User: The target is a putative oxidoreductase from Enterobacterales: MNDKIRVGLIGYGYASKTFHAPLIMGTPGLELAAVSSSDETKVKADWPAVSVVSEPRHLFNDPHIDLTRDPDAQRYPFPAGESRVGSR
The starting antibody Fv is: VH: QVQLVESGGGVVRPGRSLRLSCAASGFTSSNYRDNWVRQAPGKGLEWVAYINSLVNLIQYRDSVKGRFTISRDDSKNTLYLQMNSLRTEDTAVYYCARRERRTWDETDRLIITVVWGLGTTVTVSS VL: DIVMTQSPLSLSVTPGEPASISCRSSQSLLSIYGKNYLDWYLQKPGHSPQLLIYLASDRASGVPDRFSGSGSGTEYTLKISRVEAEDVGVYYCMQQLQFPFTFGQGTKLEIK

Co-folded model of the target and the binder:
Amino acid sequence: MNDKIRVGLIGYGYASKTFHAPLIMGTPGLELAAVSSSDETKVKADWPAVSVVSEPRHLFNDPHIDLTRDPDAQRYPFPAGESRVGSR
Amino acid sequence: QVQLVESGGGVVRPGRSLRLSCAASGFTSSNYRDNWVRQAPGKGLEWVAYINSLVNLIQYRDSVKGRFTISRDDSKNTLYLQMNSLRTEDTAVYYCARRERRTWDETDRLIITVVWGLGTTVTVSS
Amino acid sequence: DIVMTQSPLSLSVTPGEPASISCRSSQSLLSIYGKNYLDWYLQKPGHSPQLLIYLASDRASGVPDRFSGSGSGTEYTLKISRVEAEDVGVYYCMQQLQFPFTFGQGTKLEIK
Repeated sequence: MNDKIRVGLIGYGYASKTFHAPLIMGTPGLELAAVSSSDETKVKADWPAVSVVSEPRHLFNDPHIDLTRDPDAQRYPFPAGESRVGSR
Repeated sequence: QVQLVESGGGVVRPGRSLRLSCAASGFTSSNYRDNWVRQAPGKGLEWVAYINSLVNLIQYRDSVKGRFTISRDDSKNTLYLQMNSLRTEDTAVYYCARRERRTWDETDRLIITVVWGLGTTVTVSS
Repeated sequence: DIVMTQSPLSLSVTPGEPASISCRSSQSLLSIYGKNYLDWYLQKPGHSPQLLIYLASDRASGVPDRFSGSGSGTEYTLKISRVEAEDVGVYYCMQQLQFPFTFGQGTKLEIK
């Protein structure tokens, strides 16, 4: 049984492109579902199947995203069940 | 044999509180989405509240926001709805429902299951 | 809020005949993920709701193939190719594209 956590990634700068997106896509049980970026083209060039939204709030309130990651705000491990970052 | 069982309903006066419980058994997935849905006597279905398995997204219908709190205790496999400041318009049968999303590796086919409890009745009257 | 409008609200069908229920949304239910987040539920008399169709057209496990869903955007249809006595109850469409999740008013199906 394959029950992947759908991840939304805020921003597509250096850290997202070189570390977070590849890490999510390479981690069993995770998938990169969407990215917020002002430049859809650079995201699609790396990940054609990933959806792109223009603003982070479209990820936070998306019922089809299980977990939202913000590289600038996520300095420590993101504990399951302790944060409402995805909703605000 | 997956199952959801609600309890905690009753008859109360307006302004009082009730806590509903939804005991889950037989589920093996760690990634699911739980909802409370209610149905007033003779009326249609109305969504009330949502919580996902990671507890990073919780949402309420506007009419209950600030009065109701959805929560989950994973050690007891139980979903809760704390209902404060109850009003007569909150009178309904309350269902819990669990939605699971799965993919099969060989085909990547998406399979959705939704299990509903039997419901518990809340009556708010003078 | 996305308003879901069902028609008809009541329908009486001779056993073995087809039935069709429509559901219209006040805005498109097509997500950025390319999926239409529209479910169909049946609530049989005295029972909890049960999922029939998800993602507009996919049958849930154990649902007979006489049930089919179609549509996209703002227009959706549930069809029953040959109505049976066990199909009586109230049918609801529900969107889960965005919060708050909303249901149609329901369509009561009865046997003539």
Where do they meet?

Advisor: The heavy chain covers the target's N-terminal residues, Glu31 and Asp66, while the light chain lies against Ser51 and the loop around Pro63 and His64. Numbering is sequential along each chain. All structures and outcomes here are computed predictions, unverified by measurement.

User: The first round is heavy R102F, in CDR-H3, where the arginine rests against target Met1. Is it an improvement?

Advisor: No, it is predicted to be on par, so Arg102 stays. Phenylalanine also rests on Met1, suggesting that either side chain supplies enough nonpolar surface.

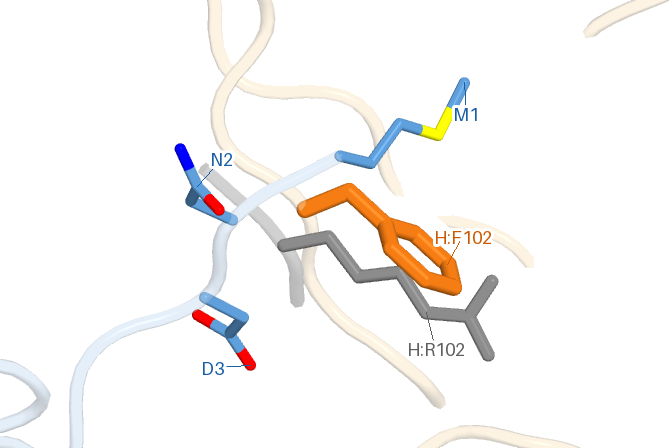
Heavy R102F is shown with target Met1, Asn2 and Asp3, with the old side chain gray, the new one orange and target residues blue. Each close-up shows one of several predicted models, with close polar atoms joined by dashes; a bond that most other predictions lack is treated as absent in the text.

User: Light Ile32, in CDR-L1, lies against target Ser51 and hydrogen-bonds to it through the backbone. What would you expect from I32S?

Advisor: Expect weaker binding, likely. No reliable bound arrangement emerges. Serine may be too small and polar to replace isoleucine's packing.

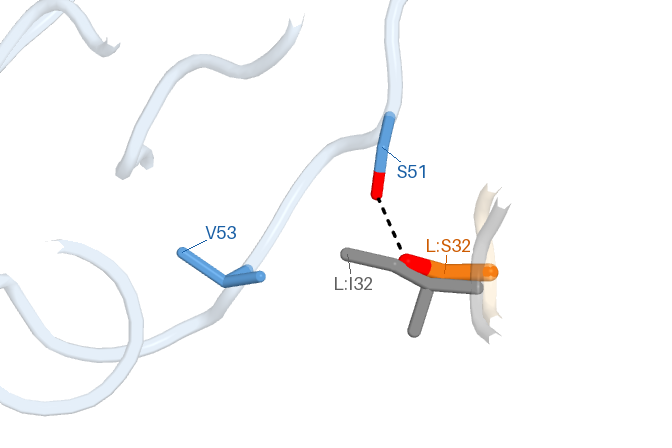
Light I32S is shown with target Ser51 and Val53.

User: Light Gln98, in CDR-L3, only grazes target Pro63. Is Q98I positive, negative or null for affinity?

Advisor: Null, by prediction, and it is not kept. Isoleucine makes equally little contact, so this position seems peripheral.

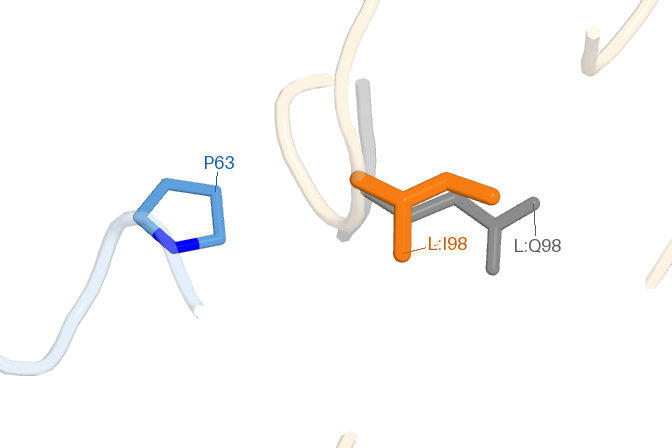
Light Q98I is shown with target Pro63.

User: Light Tyr33, in CDR-L1, contacts target Ala33, Ala34, Ser51, Asp62, His64 and Ile65, and hydrogen-bonds to Asp62. Does Y33L bring stronger binding?

Advisor: No, predicted binding weakens, and the antibody's placement becomes uncertain. Leucine lacks both the broad ring and the hydroxyl, which probably suit this partly polar patch.

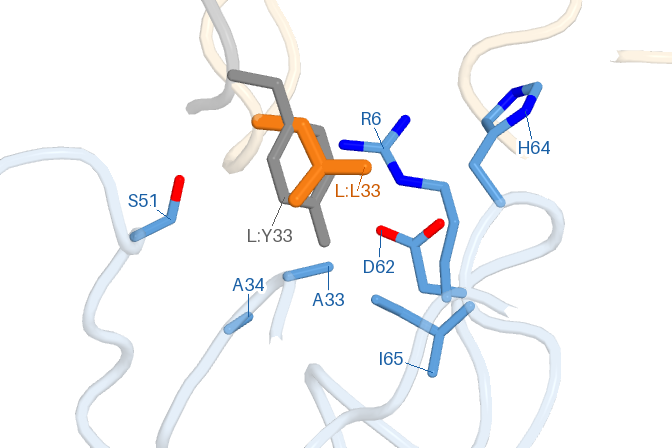
Light Y33L is shown with target residues including Ala33, Ser51 and Asp62.

User: Light Gln96, in CDR-L3, hydrogen-bonds through its backbone to target His64. Which way does Q96D move binding?

Advisor: Upward: modelled binding improves, making this the best design so far. The backbone bond persists, heavy Ile111 picks up target Met1, and light Tyr33 loses contact with target His64. These shifts do not clearly explain the gain, which may depend on the surrounding residues.

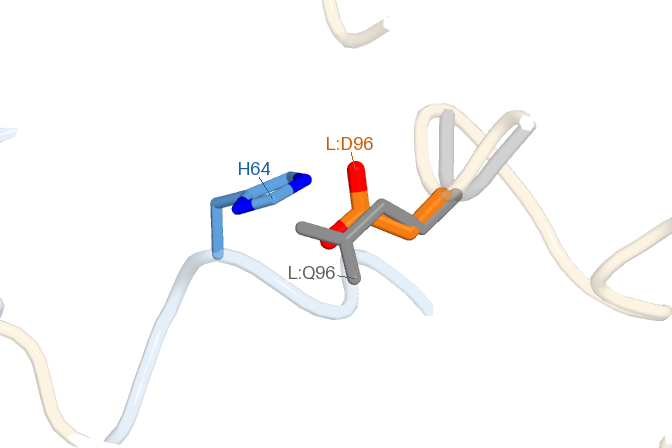
Light Q96D is shown with target His64.

User: With Asp96 carried forward, is light I32F, at the contact with target Ser51, an improvement?

Advisor: No, it is a predicted step backward. Phenylalanine keeps the backbone bond but leans on target Val53 instead of Ser51. The ring may fit poorly where the branched isoleucine sits.

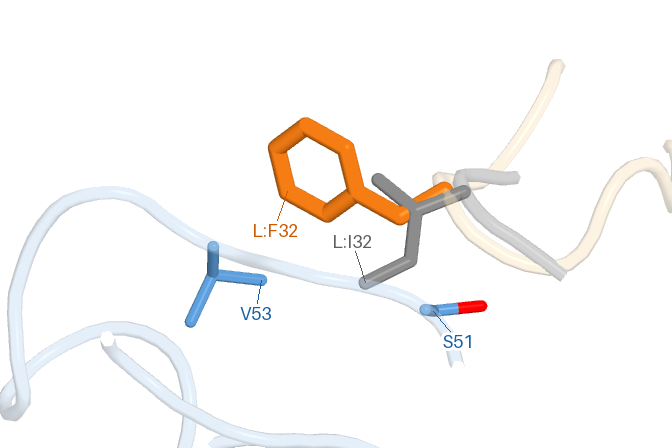
Light I32F is shown with target Ser51 and Val53.

User: Light Tyr37, in CDR-L1, sits against target His64. What should I expect from Y37R?

Advisor: Expect much weaker binding, with no dependable placement on the target. A flexible, positively charged side chain is probably a poor substitute for an aromatic ring beside histidine.

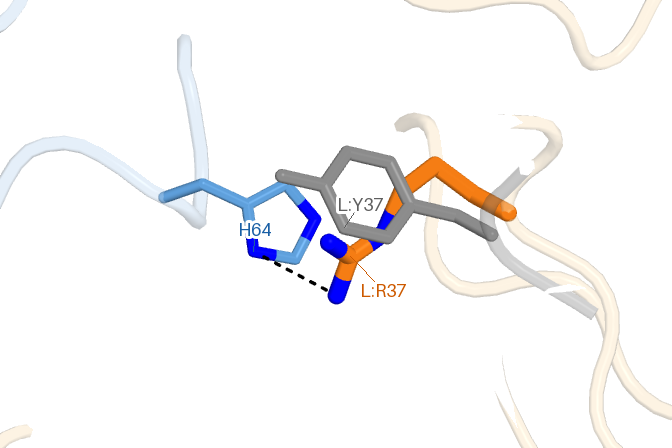
Light Y37R is shown with target His64.

User: Heavy Asp105, in CDR-H3, just brushes target Met1 and Asn2 in this design. How do you rate D105N?

Advisor: Most likely null for predicted affinity, so Asp105 stays. Asparagine has no lasting target contact, and heavy Ile111 lets go of target Met1. The charge appears to matter little here.

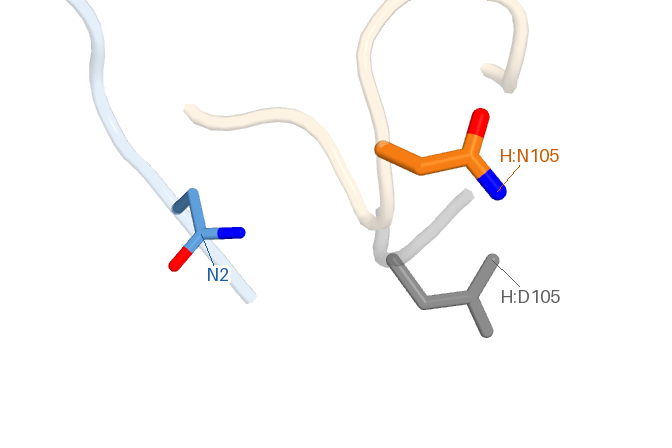
Heavy D105N is shown with target Asn2.

User: Heavy Leu57, in CDR-H2, touches target Asn61. Does L57K strengthen binding?

Advisor: Yes, stronger binding is predicted, and this becomes the best design so far. Lysine hydrogen-bonds to the backbone of target Leu59, Asp62 and Ile65. Its long side chain offers carbonyl oxygens a charged donor, which leucine cannot. That plausibly outweighs the hydrogen bonds lost at heavy Asn31 and Arg33.

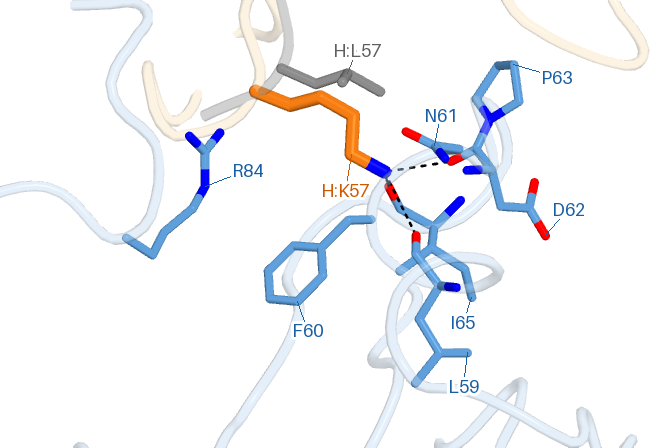
Heavy L57K is shown with target residues including Leu59, Asn61, Asp62 and Ile65.

User: Light Phe101, in CDR-L3, presses on target Pro63. In which direction does F101W take binding?

Advisor: Downward: computed binding deteriorates. Tryptophan still meets Pro63, so the contacts give no explanation, though its larger ring may be harder to accommodate.

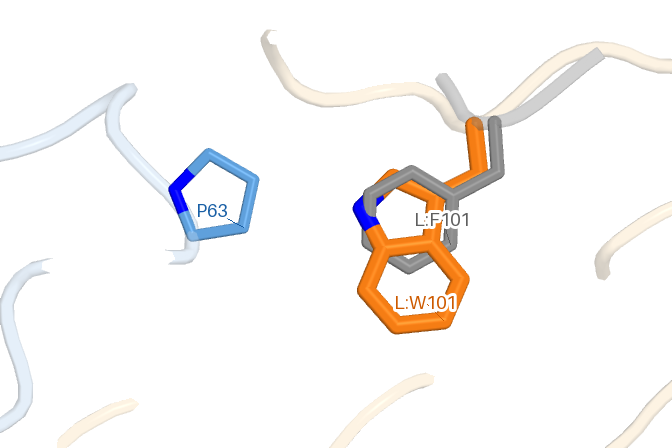
Light F101W is shown with target Pro63.

User: Light I32A shortens the side chain lying against target Ser51. Does it improve on the best design so far?

Advisor: No, the prediction is a large step backward. Alanine hardly reaches Ser51, and the backbone bond disappears. Together with the serine and phenylalanine variants, this suggests that isoleucine's size and shape help seat the loop.

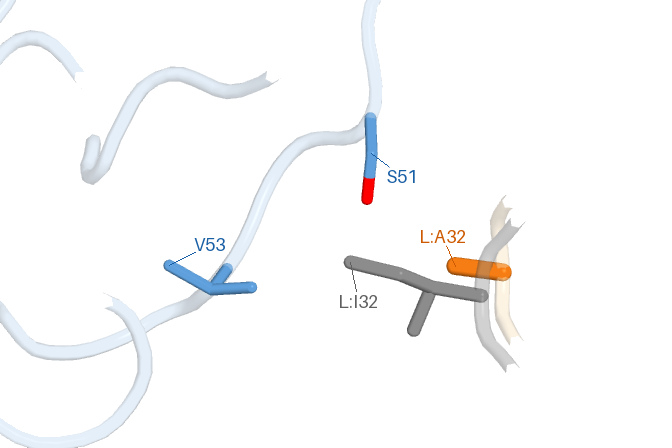
Light I32A is shown with target Ser51 and Val53.

User: This round combines heavy S29T + heavy N31K + light Y33N. In CDR-H1, Ser29 hydrogen-bonds to target Asp3, and Asn31 to target Asp3, Lys4 and Asp66. Light Tyr33 covers target Ala33, Ser51 and Asp62. What would you expect?

Advisor: Expect far weaker binding. The antibody shifts, heavy Thr29 has no stable contact, and heavy Lys31 lies against target Asp3 and Ile5 without the former hydrogen bonds. Light Asn33 only skims target Ser51, to which light Ile32 loses its bond. Given Y33L, losing the tyrosine probably contributes, but the mutations' effects cannot be separated.

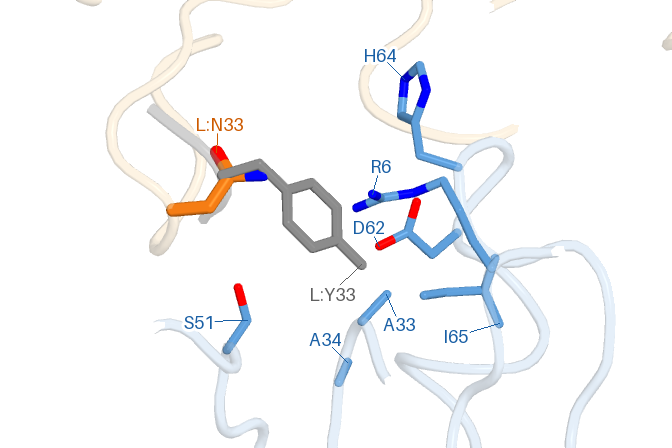
Light Y33N is shown with target residues including Ala33, Ser51 and Asp62.

User: In CDR-H3, Trp104 touches target Met1 and Leu110 has no consistent target contact, while light Tyr37 meets target His64. How do you rate heavy W104D + heavy L110E + light Y37F?

Advisor: Positive for predicted affinity, and all three are carried forward. Heavy Asp104 still touches Met1, heavy Glu110 has no steady target partner, and light Phe37 keeps the His64 contact without a hydroxyl. Heavy Arg102 gains target Asn2 and Asp3, and heavy Ile111 regains Met1. The acidic residues might settle this arginine-rich loop against the target's N-terminus, but no single mutation can take the credit.

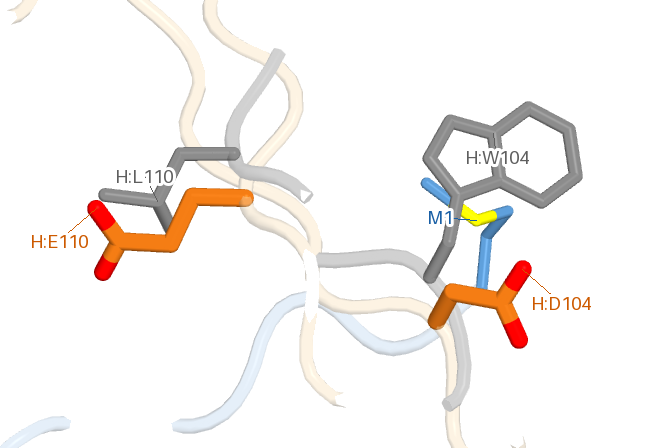
Heavy W104D + L110E is shown with target Met1.

User: Heavy Arg33 forms a salt bridge with target Asp66 near target Arg6, heavy Asn52 hydrogen-bonds to Asp66's backbone, and light Phe37 rests on target His64. Does heavy R33E + heavy N52H + light F37L bring stronger binding?

Advisor: No, modelled binding weakens sharply, leaving no trustworthy arrangement to inspect. Glutamate could repel Asp66, histidine could disrupt the backbone bond, and leucine removes the ring beside His64. Any of these may contribute.

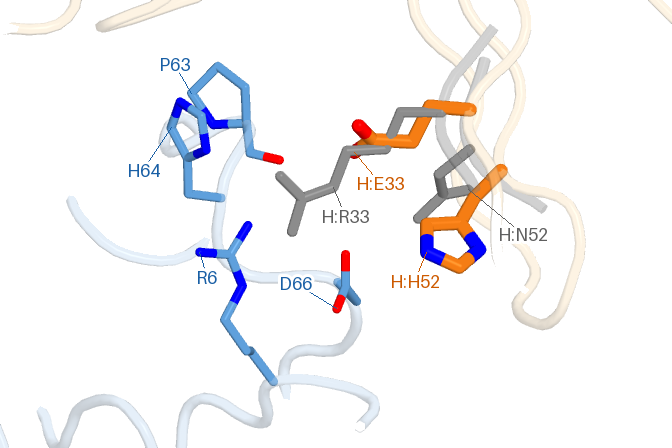
Heavy R33E + N52H is shown with target Arg6, Pro63, His64 and Asp66.

User: Heavy Thr103 pairs backbone to backbone with target Asn2, while light Phe37 and Asp96 engage target His64. Which way does binding go with heavy T103N + light F37T + light D96Q?

Advisor: Steeply downward, by prediction. Heavy Asn103 and light Gln96 keep their backbone bonds, but light Thr37 scarcely reaches His64. Despite some new contacts, heavy Asn56 loses its bond to target Asp66, and heavy Arg101 its salt bridge to target Glu31. The missing ring is a plausible cause, though this round does not isolate it.

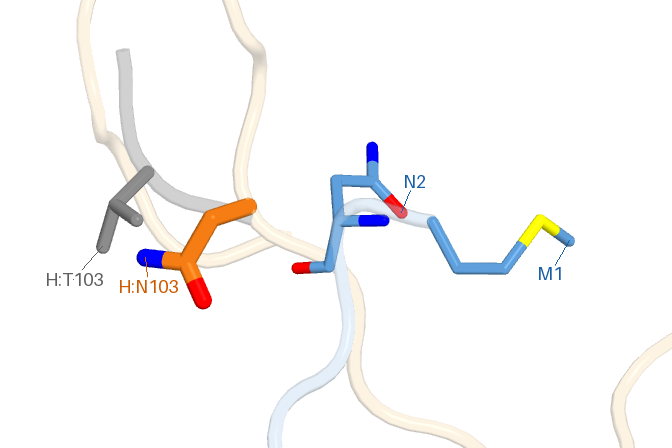
Heavy T103N is shown with target Met1 and Asn2.

User: Is light D96Q alone, at the backbone bond to target His64, an improvement?

Advisor: No, it is predicted to be on par, so Asp96 stays. Glutamine keeps that bond, and heavy Asp105 gains a salt bridge with target Lys4. Aspartate's earlier advantage seems to depend on context, and this reversal alone does not account for the previous round's drop.

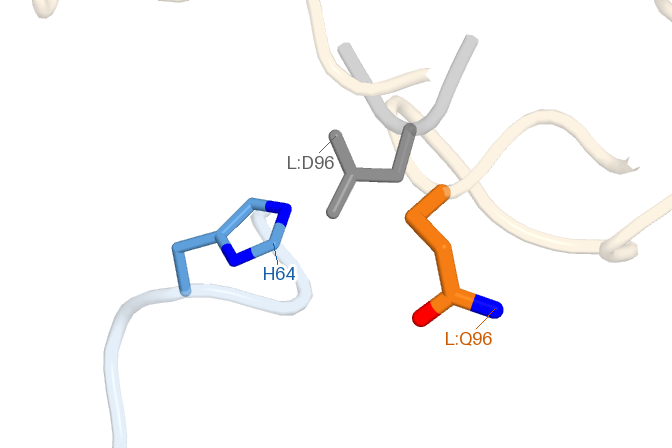
Light D96Q is shown with target His64.

User: Which design ranks best overall?

Advisor: The one with heavy L57K + W104D + L110E and light Y37F + Q96D. It is predicted to bind far better than the start, with moderate confidence in its interface.
Its sequence is: VH: QVQLVESGGGVVRPGRSLRLSCAASGFTSSNYRDNWVRQAPGKGLEWVAYINSLVNKIQYRDSVKGRFTISRDDSKNTLYLQMNSLRTEDTAVYYCARRERRTDDETDREIITVVWGLGTTVTVSS VL: DIVMTQSPLSLSVTPGEPASISCRSSQSLLSIYGKNFLDWYLQKPGHSPQLLIYLASDRASGVPDRFSGSGSGTEYTLKISRVEAEDVGVYYCMQDLQFPFTFGQGTKLEIK

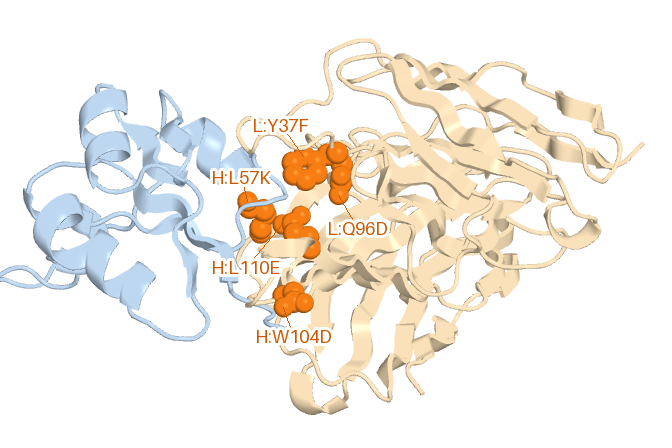
The final complex is shown with the target pale blue, the binder pale orange and side chains that differ from the start as orange spheres.

User: What does this target want from a binder?

Advisor: On the light chain, the predictions favor close-fitting side chains: Ile32 against target Ser51, Tyr33 reaching target Asp62, an aromatic ring at 37 against target His64, and Phe101 on target Pro63.

On the heavy chain, they favor Lys57 as a donor to the target's backbone around Asp62 and Ile65. The best design also keeps heavy Arg33, Asn52 and Asn56 around target Asp66, and small polar residues at heavy 29 and 31 beside target Asp3, though none is tested alone. Acidic residues at heavy 104 and 110 are supported only together with light Y37F.

The predictions argue against shrinking or enlarging light Ile32, removing the rings at light 33 or 37, and putting tryptophan at light 101. Less directly, they also disfavor a negative charge facing target Asp66.